Designing a minibinder against a COQ10 START domain protein

How can a small helical protein cover a surface where greasy side chains lie among charged groups and exposed backbone? Burying hydrocarbon is generally favorable, but polar groups that give up their water need new partners. The site in question belongs to a coenzyme Q-binding protein COQ10 START domain-containing protein from Pseudomonadota. Every structure and binding outcome here is a computer prediction, not a measurement.

Target sequence: MSPTRGNTIQVSRTLRADPQQAFDVVYDVEYFPMFMPNVTAARVISNDGDRKTVEWEMLIDGAPLNWTEDIRYDRDLLTADFKALDGVFSHFDGTWRVWVSANGTNLEVSVFYDLGLPEIEDIIGPILEERLRQNLDAMLYHIDAMLENIEARVGST

Starting binder, 90 residues: MSLEEKIEQNEKYIEELEKDFELVDDDDDEEINEKKRKFRKYVRKYRKLEKEADDSDEDDLKEIAKELERLKMYIIILAADMEDYLEENR

Structure prediction before any mutation:
């Protein structure tokens, strides 16, 4: 039995927003740099409605990392499946998912990644995993804050 | 920005990180010494590959630049690890 190469990160957050509103924020990736400090660029190269190709720039510990993603959206399932086409990872793909439970609207991102140098796993693997997890948690936090601002505006009128 | 300009920008960033590492007092702390060894290992790998980029044609340069970005990320993470260690153990 061969060990599975790579690492998996899953982060989630319960939101008070409507699930469609949450999905719309995830869909509008080109707006991420406006409210996510860790995302410095998100350039949509192509968009046919159900699929986008996006050039990303994100900060890890203040340093920019770049890659290009292919993203496939399913509005019935409220999912966005992404796969890195190039960049710093030899493998980086995952899923954004929105669903409703008794506690509210849930937003989750799952990532499977591999840096492509086997020696990295025992040297810096745990550190990188924590940094990526922190980055993903921050993204969910900022989406939540964005959606809360929308909810507050509606309630205050 | 050209690939060559990106490579030069990255080198300046790595030089700044390296300066900060050399200022860390490693007297009698084996954890700091080990972290420095790992950091220097990847900086050496980066600089070796950077020299290969100087002699490469455009097709090879694209692949080298991609690998340089990966090594930069490793170096950044190792620097952050040292900072975390120092903050927890000052």
């Amino acid at each position: 039995m061969s060990p599975t190469r790579g690492n998996t990160i899953q982060v989630s957050r319960t939101l008070r927003a409507d699930p469609q509103q949450a999905f719309d924020v995830v869909y509008d990736v080109e707006y991420f740099p406006m409210f996510m400090p860790n995302v410095t660029a998100a350039r949509v190269i192509s968009n046919d409605g159900d699929r986008k190709t996006v050039e990303w720039e994100m900060l890890i510990d203040g340093a920019p990392l770049n890659w290009t993603e292919d993203i496939r959206y399913d509005r019935d399932l409220l999912t966005a499946d992404f796969k890195a086409l190039d960049g710093v990872f030899s493998h980086f793909d995952g899923t954004w998912r929105v669903w409703v439970s008794a506690n509210g609207t849930n937003l989750e991102v799952s990532v499977f990644y591999d840096l492509g140098l086997p020696e990295i796993e025992d040297i810096i693997g745990p550190i990188l995993e924590e940094r990526l997890r922190q980055n993903l948690d921050a993204m969910l936090y900022h989406i939540d804050a964005m959606l809360e601002n929308i909810e507050a505006r509606v309630g205050s009128t | 920005m050209s690939l060559e300009e990106k490579i030069e920008q990255n080198e300046k960033y790595i030089e700044e990180l390296e300066k900060d590492f050399e200022l860390v007092d490693d007297d009698d702390d084996e954890e700091i010494n080990e972290k420095k060894r790992k950091f220097r290992k990847y900086v050496r790998k980066y600089r070796k590959l950077e020299k290969e980029a100087d002699d490469s044609d455009e097709d090879d340069l694209k692949e080298i630049a991609k690998e340089l970005e990966r090594l930069k990320m490793y170096i950044i993470i190792l620097a952050a690890d040292m900072e975390d260690y120092l903050e927890e153990n000052r």

Each mutant is compared with the baseline, the best design so far. All substitutions are in the binder, and target residues are identified as such.

What does Glu69→Leu/Met73→Glu do? Both positions lie in helix 3, and neither has assignable contacts, because the starting design cannot be placed reliably on the target.

Prediction: A loss, so the starting design stays. The mutant cannot be placed either, which leaves no contacts to explain the result.

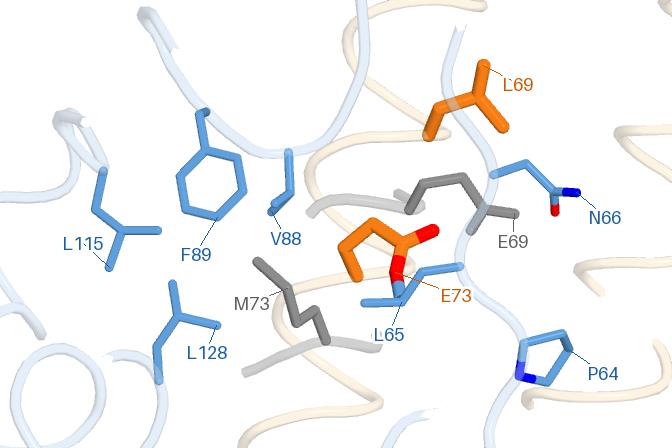
Glu69→Leu/Met73→Glu near target Leu65, Val88 and Leu115, with old side chains gray, new ones orange and target residues blue. Only one of the repeated predictions is pictured each time, with dashes for its possible hydrogen bonds; the text goes by what most predictions agree on, which may be fewer bonds.

How does Glu67→Asp/Arg70→Pro fare? These helix 3 residues also have no defined partners.

Prediction: The calculation disfavors it, and the placement remains uncertain. Proline may disturb the helix, though its effect is not separated from that of Asp67.

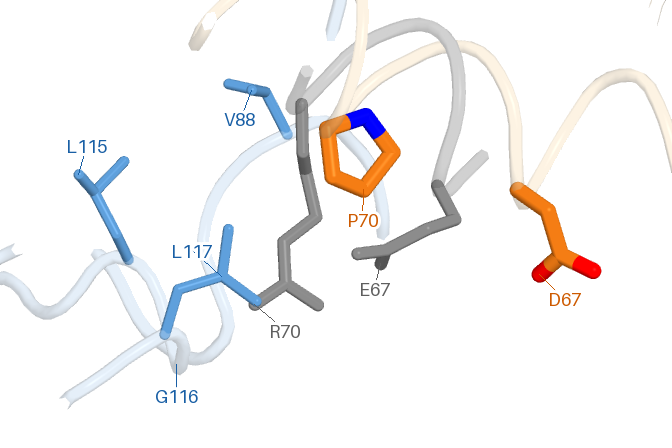
Glu67→Asp/Arg70→Pro with target Val88, Leu115, Gly116 and Leu117.

What about Lys38→Leu, in helix 2, where the lysine has no established contact?

Prediction: A gain, and this mutant becomes the baseline. The binder now takes a defined position, with Leu38 grazing target Ile120 and Ile123. A hydrocarbon side chain probably suits these nonpolar neighbors better than a charged one.

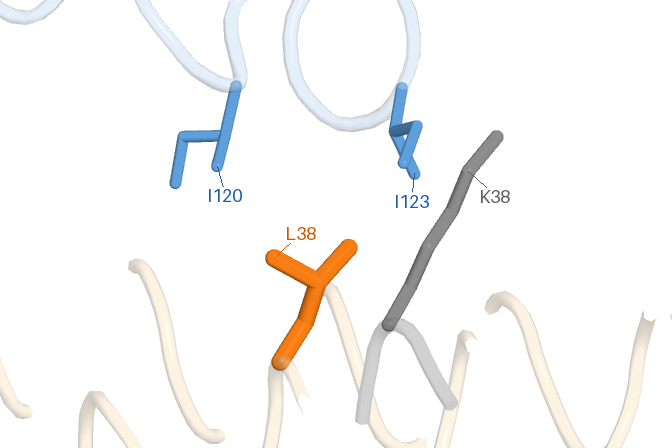
Lys38→Leu beside target Ile120 and Ile123.

Does Arg70→Lys matter? The helix 3 arginine rests against target Val88.

Prediction: There is essentially no change, and the baseline keeps arginine. Lysine lies against the same valine, suggesting that either long, positive side chain can serve.

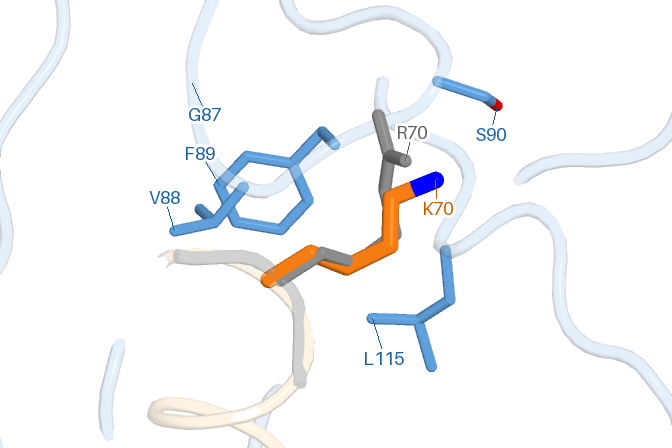
Arg70→Lys with target Val88, Phe89 and Leu115.

What follows from Glu22→Lys/Met73→Ile/Ile77→Val? Glu22 sits in a loop with no lasting target contact. In helix 3, Met73 touches target Leu65, Val88, Phe89, Leu115 and Leu128, while Ile77 meets target Ile124 and Ile127.

Prediction: The trio is favored and carried forward. Ile73 keeps target Leu65, Val88 and Leu115, Val77 brushes a patch including target Ile60 and Ile127, and Lys22 stays unengaged. In helix 2, Leu38 settles against target Ile123, Lys41 forms a salt bridge with target Glu121, and Tyr42 shifts from target Ile120 to Ile124. Lys72 loses a hydrogen bond to the target's Pro64 backbone. Smaller side chains may let the helices seat differently, but no single substitution can be credited.

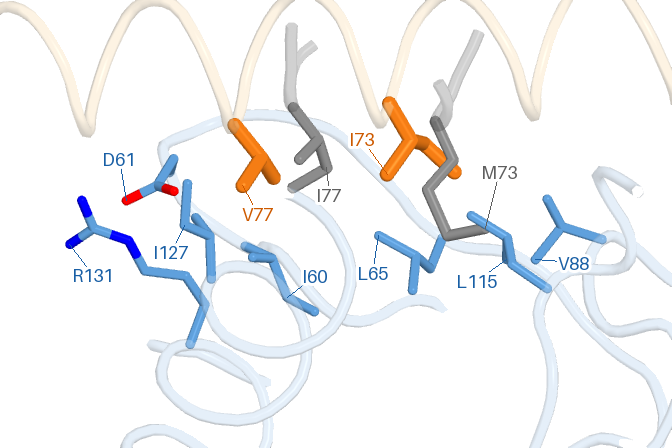
Met73→Ile/Ile77→Val among target Ile60, Leu65, Val88 and Ile127.

How does Glu34→Arg/Tyr74→Leu compare? Glu34, in helix 2, skims target Ile123, and Tyr74, in helix 3, lies against target Leu115, Leu117, Ile124 and Leu128.

Prediction: A large loss, and neither is kept. Arg34 finds no steady partner, and Leu74 retains only target Leu117. The salt bridges from Lys41 to target Glu121 and from Lys66 to target Asp86 disappear. Either substitution could be shifting the binder's seating.

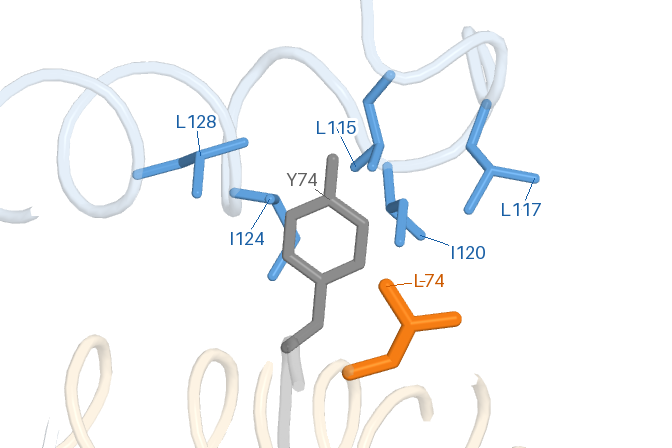
Tyr74→Leu with target Leu115, Leu117, Ile124 and Leu128.

What happens with Arg70→Lys/Asp84→Glu, both in helix 3? Arg70 now hydrogen bonds to the backbone of target Val88 and Leu115 and touches target Leu117. Asp84 pairs with target Arg131.

Prediction: This mutant is strongly disfavored. Lys70 touches target Val88 and Leu117 without those hydrogen bonds. Glu84 keeps its salt bridge, but Lys41 and Lys66 lose theirs. Since Lys70 alone is neutral on an earlier baseline, the longer acid at 84 is a plausible, unproven cause.

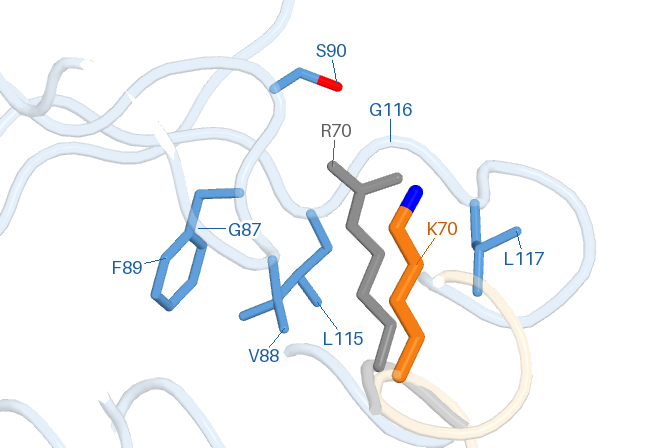
Arg70→Lys near target Val88, Leu115 and Leu117.

What is the effect of Tyr13→Phe/Glu83→Phe? Neither Tyr13, in helix 1, nor Glu83, in helix 3, consistently touches the target.

Prediction: The pair brings a loss and is dropped. Neither phenylalanine engages the target, so the contacts offer no explanation.

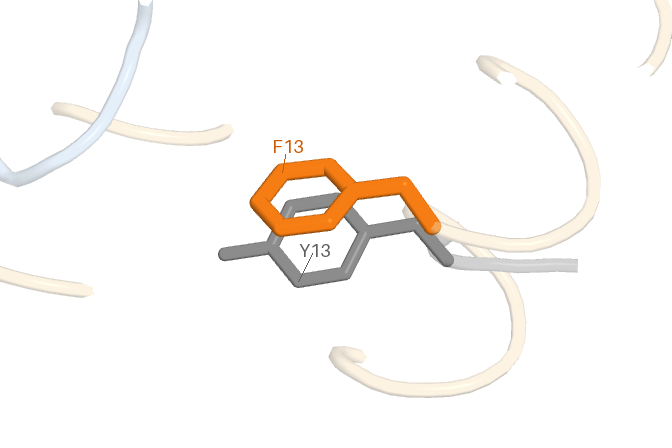
Tyr13→Phe, with no target residue close enough to be drawn.

Where does Ile73→Val/Leu78→Met lead? In helix 3, Ile73 contacts target Leu65, Val88 and Leu115, and Leu78 just reaches target Ile127.

Prediction: To a large loss, leaving the baseline as it is. Val73 no longer reaches target Leu115. Met78 and Val77 meet target Ile124 while Tyr42 leaves it, and the Lys41 and Lys66 salt bridges break. Thinner packing at 73 or crowding by methionine could be responsible.

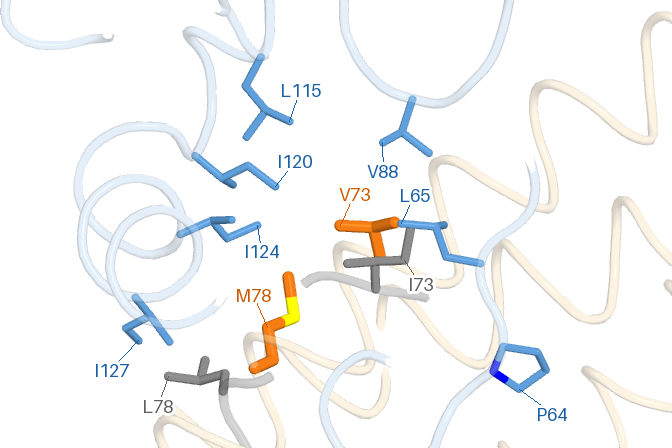
Ile73→Val/Leu78→Met with target Leu65, Val88, Leu115 and Ile124.

And Glu69→Lys/Ile73→Asn? Glu69 lightly touches target Pro64 and Val88, a helical turn from where Ile73 meets target Leu65, Val88 and Leu115.

Prediction: The calculation heavily disfavors it, and the binder no longer has a reliable placement. Polar asparagine probably suits that greasy patch poorly, although the charge reversal at 69 may contribute.

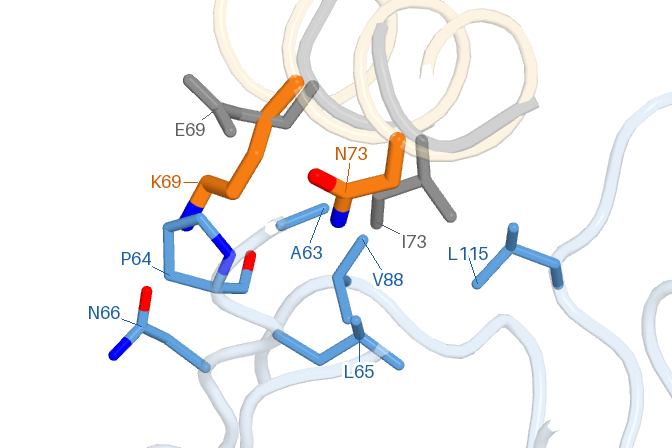
Glu69→Lys/Ile73→Asn, overlaid on the baseline pose, with target Pro64, Leu65 and Val88.

What does Tyr13→Phe/Glu34→Ile bring? Tyr13 has no steady target partner, and Glu34 sits at the fringe of target Ile123.

Prediction: A gain, and both join the baseline. Phe13 remains unengaged, Ile34 only grazes target Ile123, and Val77 now presses on target Ile60. A nonpolar residue at 34 may suit its neighbor better, but the contacts change little and the two substitutions are not separated.

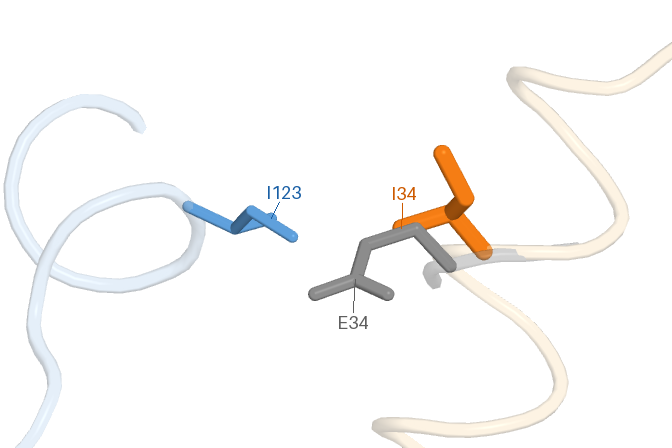
Glu34→Ile beside target Ile123.

How is Tyr42→Trp/Ala80→Arg received? Tyr42, in helix 2, leans on target Ile124, and Ala80, in helix 3, on target Asp61.

Prediction: It is strongly disfavored and set aside. Trp42 reaches both target Ile120 and Ile124, and Arg80 hydrogen bonds to the target's Asp61 backbone. However, Tyr74 loses its hydrogen bonds to the backbone of target Leu115 and Gly116. The added bulk may make local contacts at the expense of the overall fit.

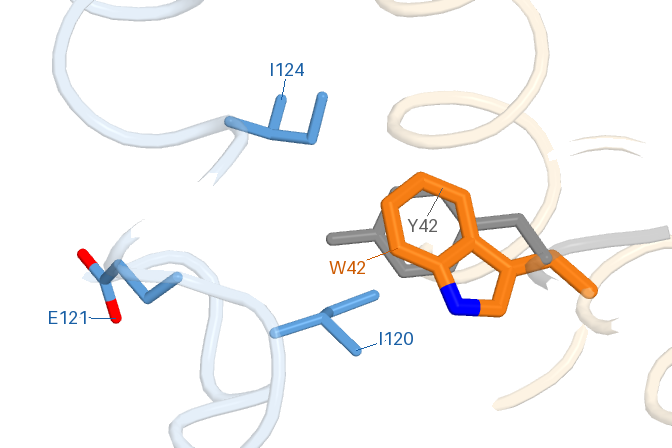
Tyr42→Trp with target Ile120, Glu121 and Ile124.

What comes of Arg70→Gln/Asp81→Ser, in helix 3? Arg70 hydrogen bonds to the target's Val88 backbone and touches its Gly116. Asp81 lies against target Ile127 and pairs with target Arg131.

Prediction: A large loss, so the baseline stands. The mutant cannot be positioned with confidence. Removing two charged contacts far apart along the helix may loosen it, though their shares are unknown.

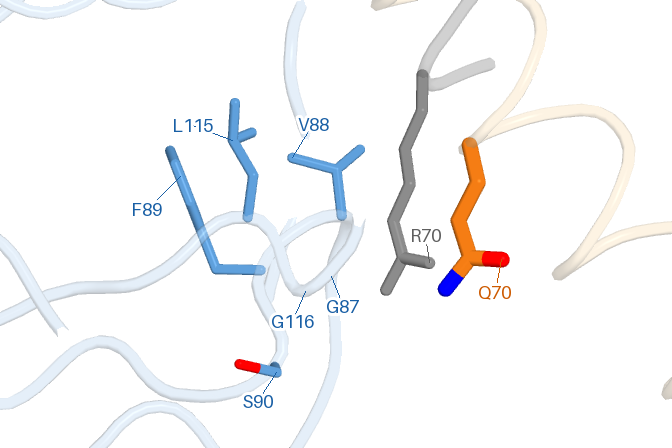
Arg70→Gln near target Val88, Leu115 and Gly116.

What about Tyr74→Leu/Ile76→Ala, also in helix 3? Tyr74 hydrogen bonds to the backbone of target Leu115 and Gly116 and contacts target Leu117 and Leu128. Ile76 touches target Asp61 and Ala63.

Prediction: The calculation favors the pair, which enters the baseline. Leu74 sits against target Leu117 and Ile124, and Ala76 against target Asp61. Phe13 reaches target Gly62, and Leu38 and Tyr42 reach target Glu121, although Asp81 loses its salt bridge. Smaller side chains may allow a closer approach. Leu74 also appears in the large predicted loss with Arg34, so its context seems to matter.

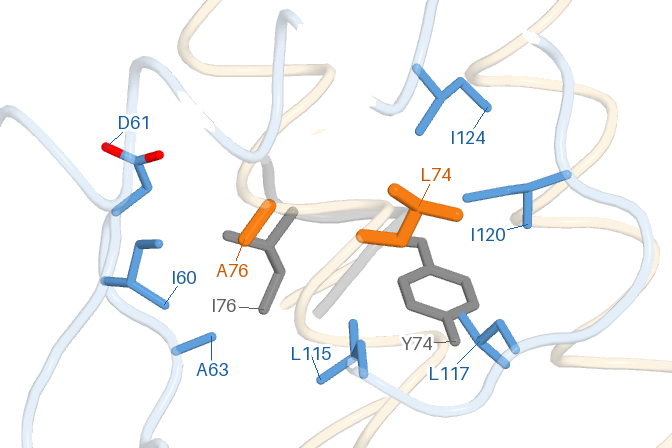
Tyr74→Leu/Ile76→Ala among target Asp61, Ala63, Leu117 and Ile124.

What does Ile34→Arg do alone? The helix 2 isoleucine makes only glancing contact with target Ile123.

Prediction: A loss, and Ile34 stays. Arg34 has no lasting partner, and Leu38, Lys41 and Tyr42 all lose interactions with target Glu121, despite some new contacts along helix 3. Arginine here seems to unsettle helix 2, which may also explain part of the Glu34→Arg/Tyr74→Leu result.

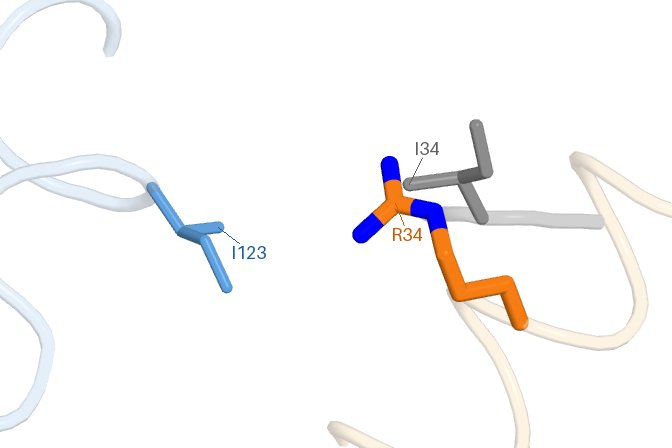
Ile34→Arg beside target Ile123.

How does Arg70→Lys/Lys72→Met fare? Arg70 lies against target Val88 and the target loop from Leu115 to Leu117, hydrogen bonding to the backbone in both places. Nearby in helix 3, Lys72 rests on target Ala63.

Prediction: The result is a gain, and both are adopted. Lys70 contacts target Val88, Leu115 and Leu117 and keeps the hydrogen bond to the target's Leu115 backbone, while Met72 only brushes target Ala63. Glu69 gains target Val88 and a hydrogen bond to the target's Asn66 backbone, and Ile73 trades target Val88 for Ile60. The benefit may come from a small resettling of the helix, which cannot be assigned to either substitution.

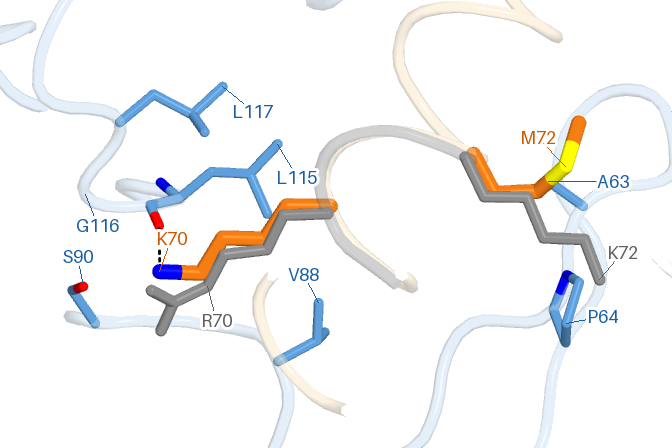
Arg70→Lys/Lys72→Met with target Ala63, Val88, Leu115 and Leu117.

What happens with Glu67→Lys/Glu69→Gln, in helix 3? Glu67 has no regular target contact, while Glu69 touches target Val88 and hydrogen bonds to the target's Asn66 backbone.

Prediction: The mutant is strongly disfavored and is not kept. Gln69 stays on target Val88 but lacks the hydrogen bond, and Leu38, Lys41 and Tyr42 lose interactions with target Glu121. A carboxylate may be the better acceptor for that backbone, though the charge reversal at 67 could also matter.

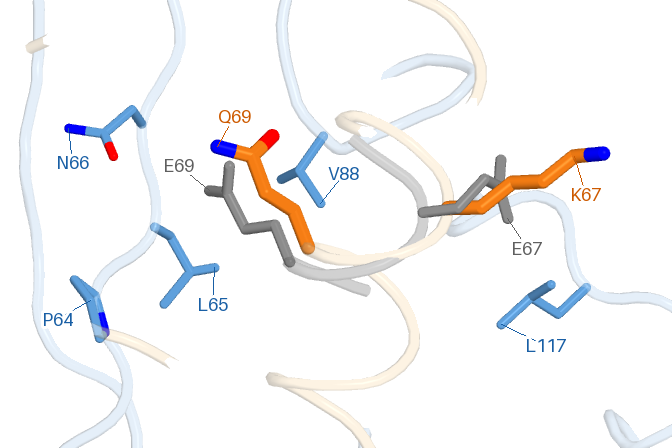
Glu67→Lys/Glu69→Gln near target Pro64, Asn66 and Val88.

The best design overall is the baseline reached with Arg70→Lys/Lys72→Met. It shows a large predicted gain over the start and a confidently modelled interface. It also carries Phe13, Lys22, Ile34, Leu38, Ile73, Leu74, Ala76 and Val77.

Final sequence: MSLEEKIEQNEKFIEELEKDFKLVDDDDDEEINIKKRLFRKYVRKYRKLEKEADDSDEDDLKEIAKELEKLMILIAVLAADMEDYLEENR

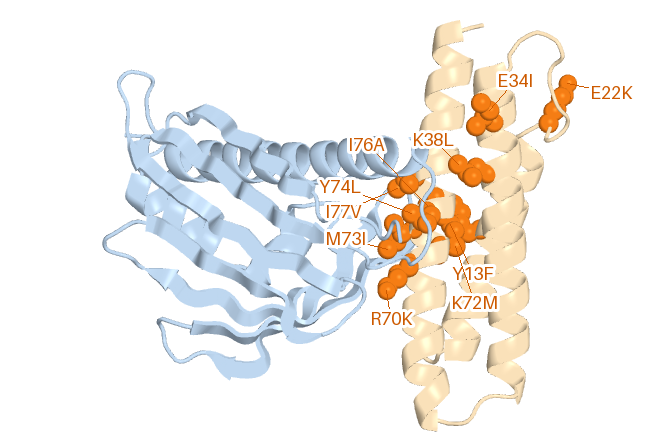
The whole final complex, with the target pale blue, the binder pale orange and side chains that differ from the start as orange spheres.

What does this target want from a binder? The predictions favor a nonpolar stripe along helix 3, where Ile73, Leu74, Val77 and Leu78 cover target Ile60, Leu65, Leu117, Ile124, Ile127 and Leu128. Small alanines at 76 and 80 lie against target Asp61. Helix 2 extends the cover, with Leu38, the one substitution favored on its own, on target Ile123 and Tyr42 on target Ile124.

Around this core, the predictions favor matched polar groups. Lys41 and Lys45 face the target's Glu119 and Glu121 loop, Lys66 pairs with target Asp86, and Asp84 with target Arg131. An acid at 69 and a long, positive side chain at 70 engage the target's backbone.

The calculation disfavors arginine at 34. With less certainty, because these come in paired substitutions, it also disfavors a polar residue or valine at 73, proline or glutamine at 70, removing the acid at 69, lengthening the one at 84, and adding bulk at 42 and 80. Many disfavored mutants lose the salt bridge from Lys41 to target Glu121, so the predictions appear to favor designs that keep both helices seated together.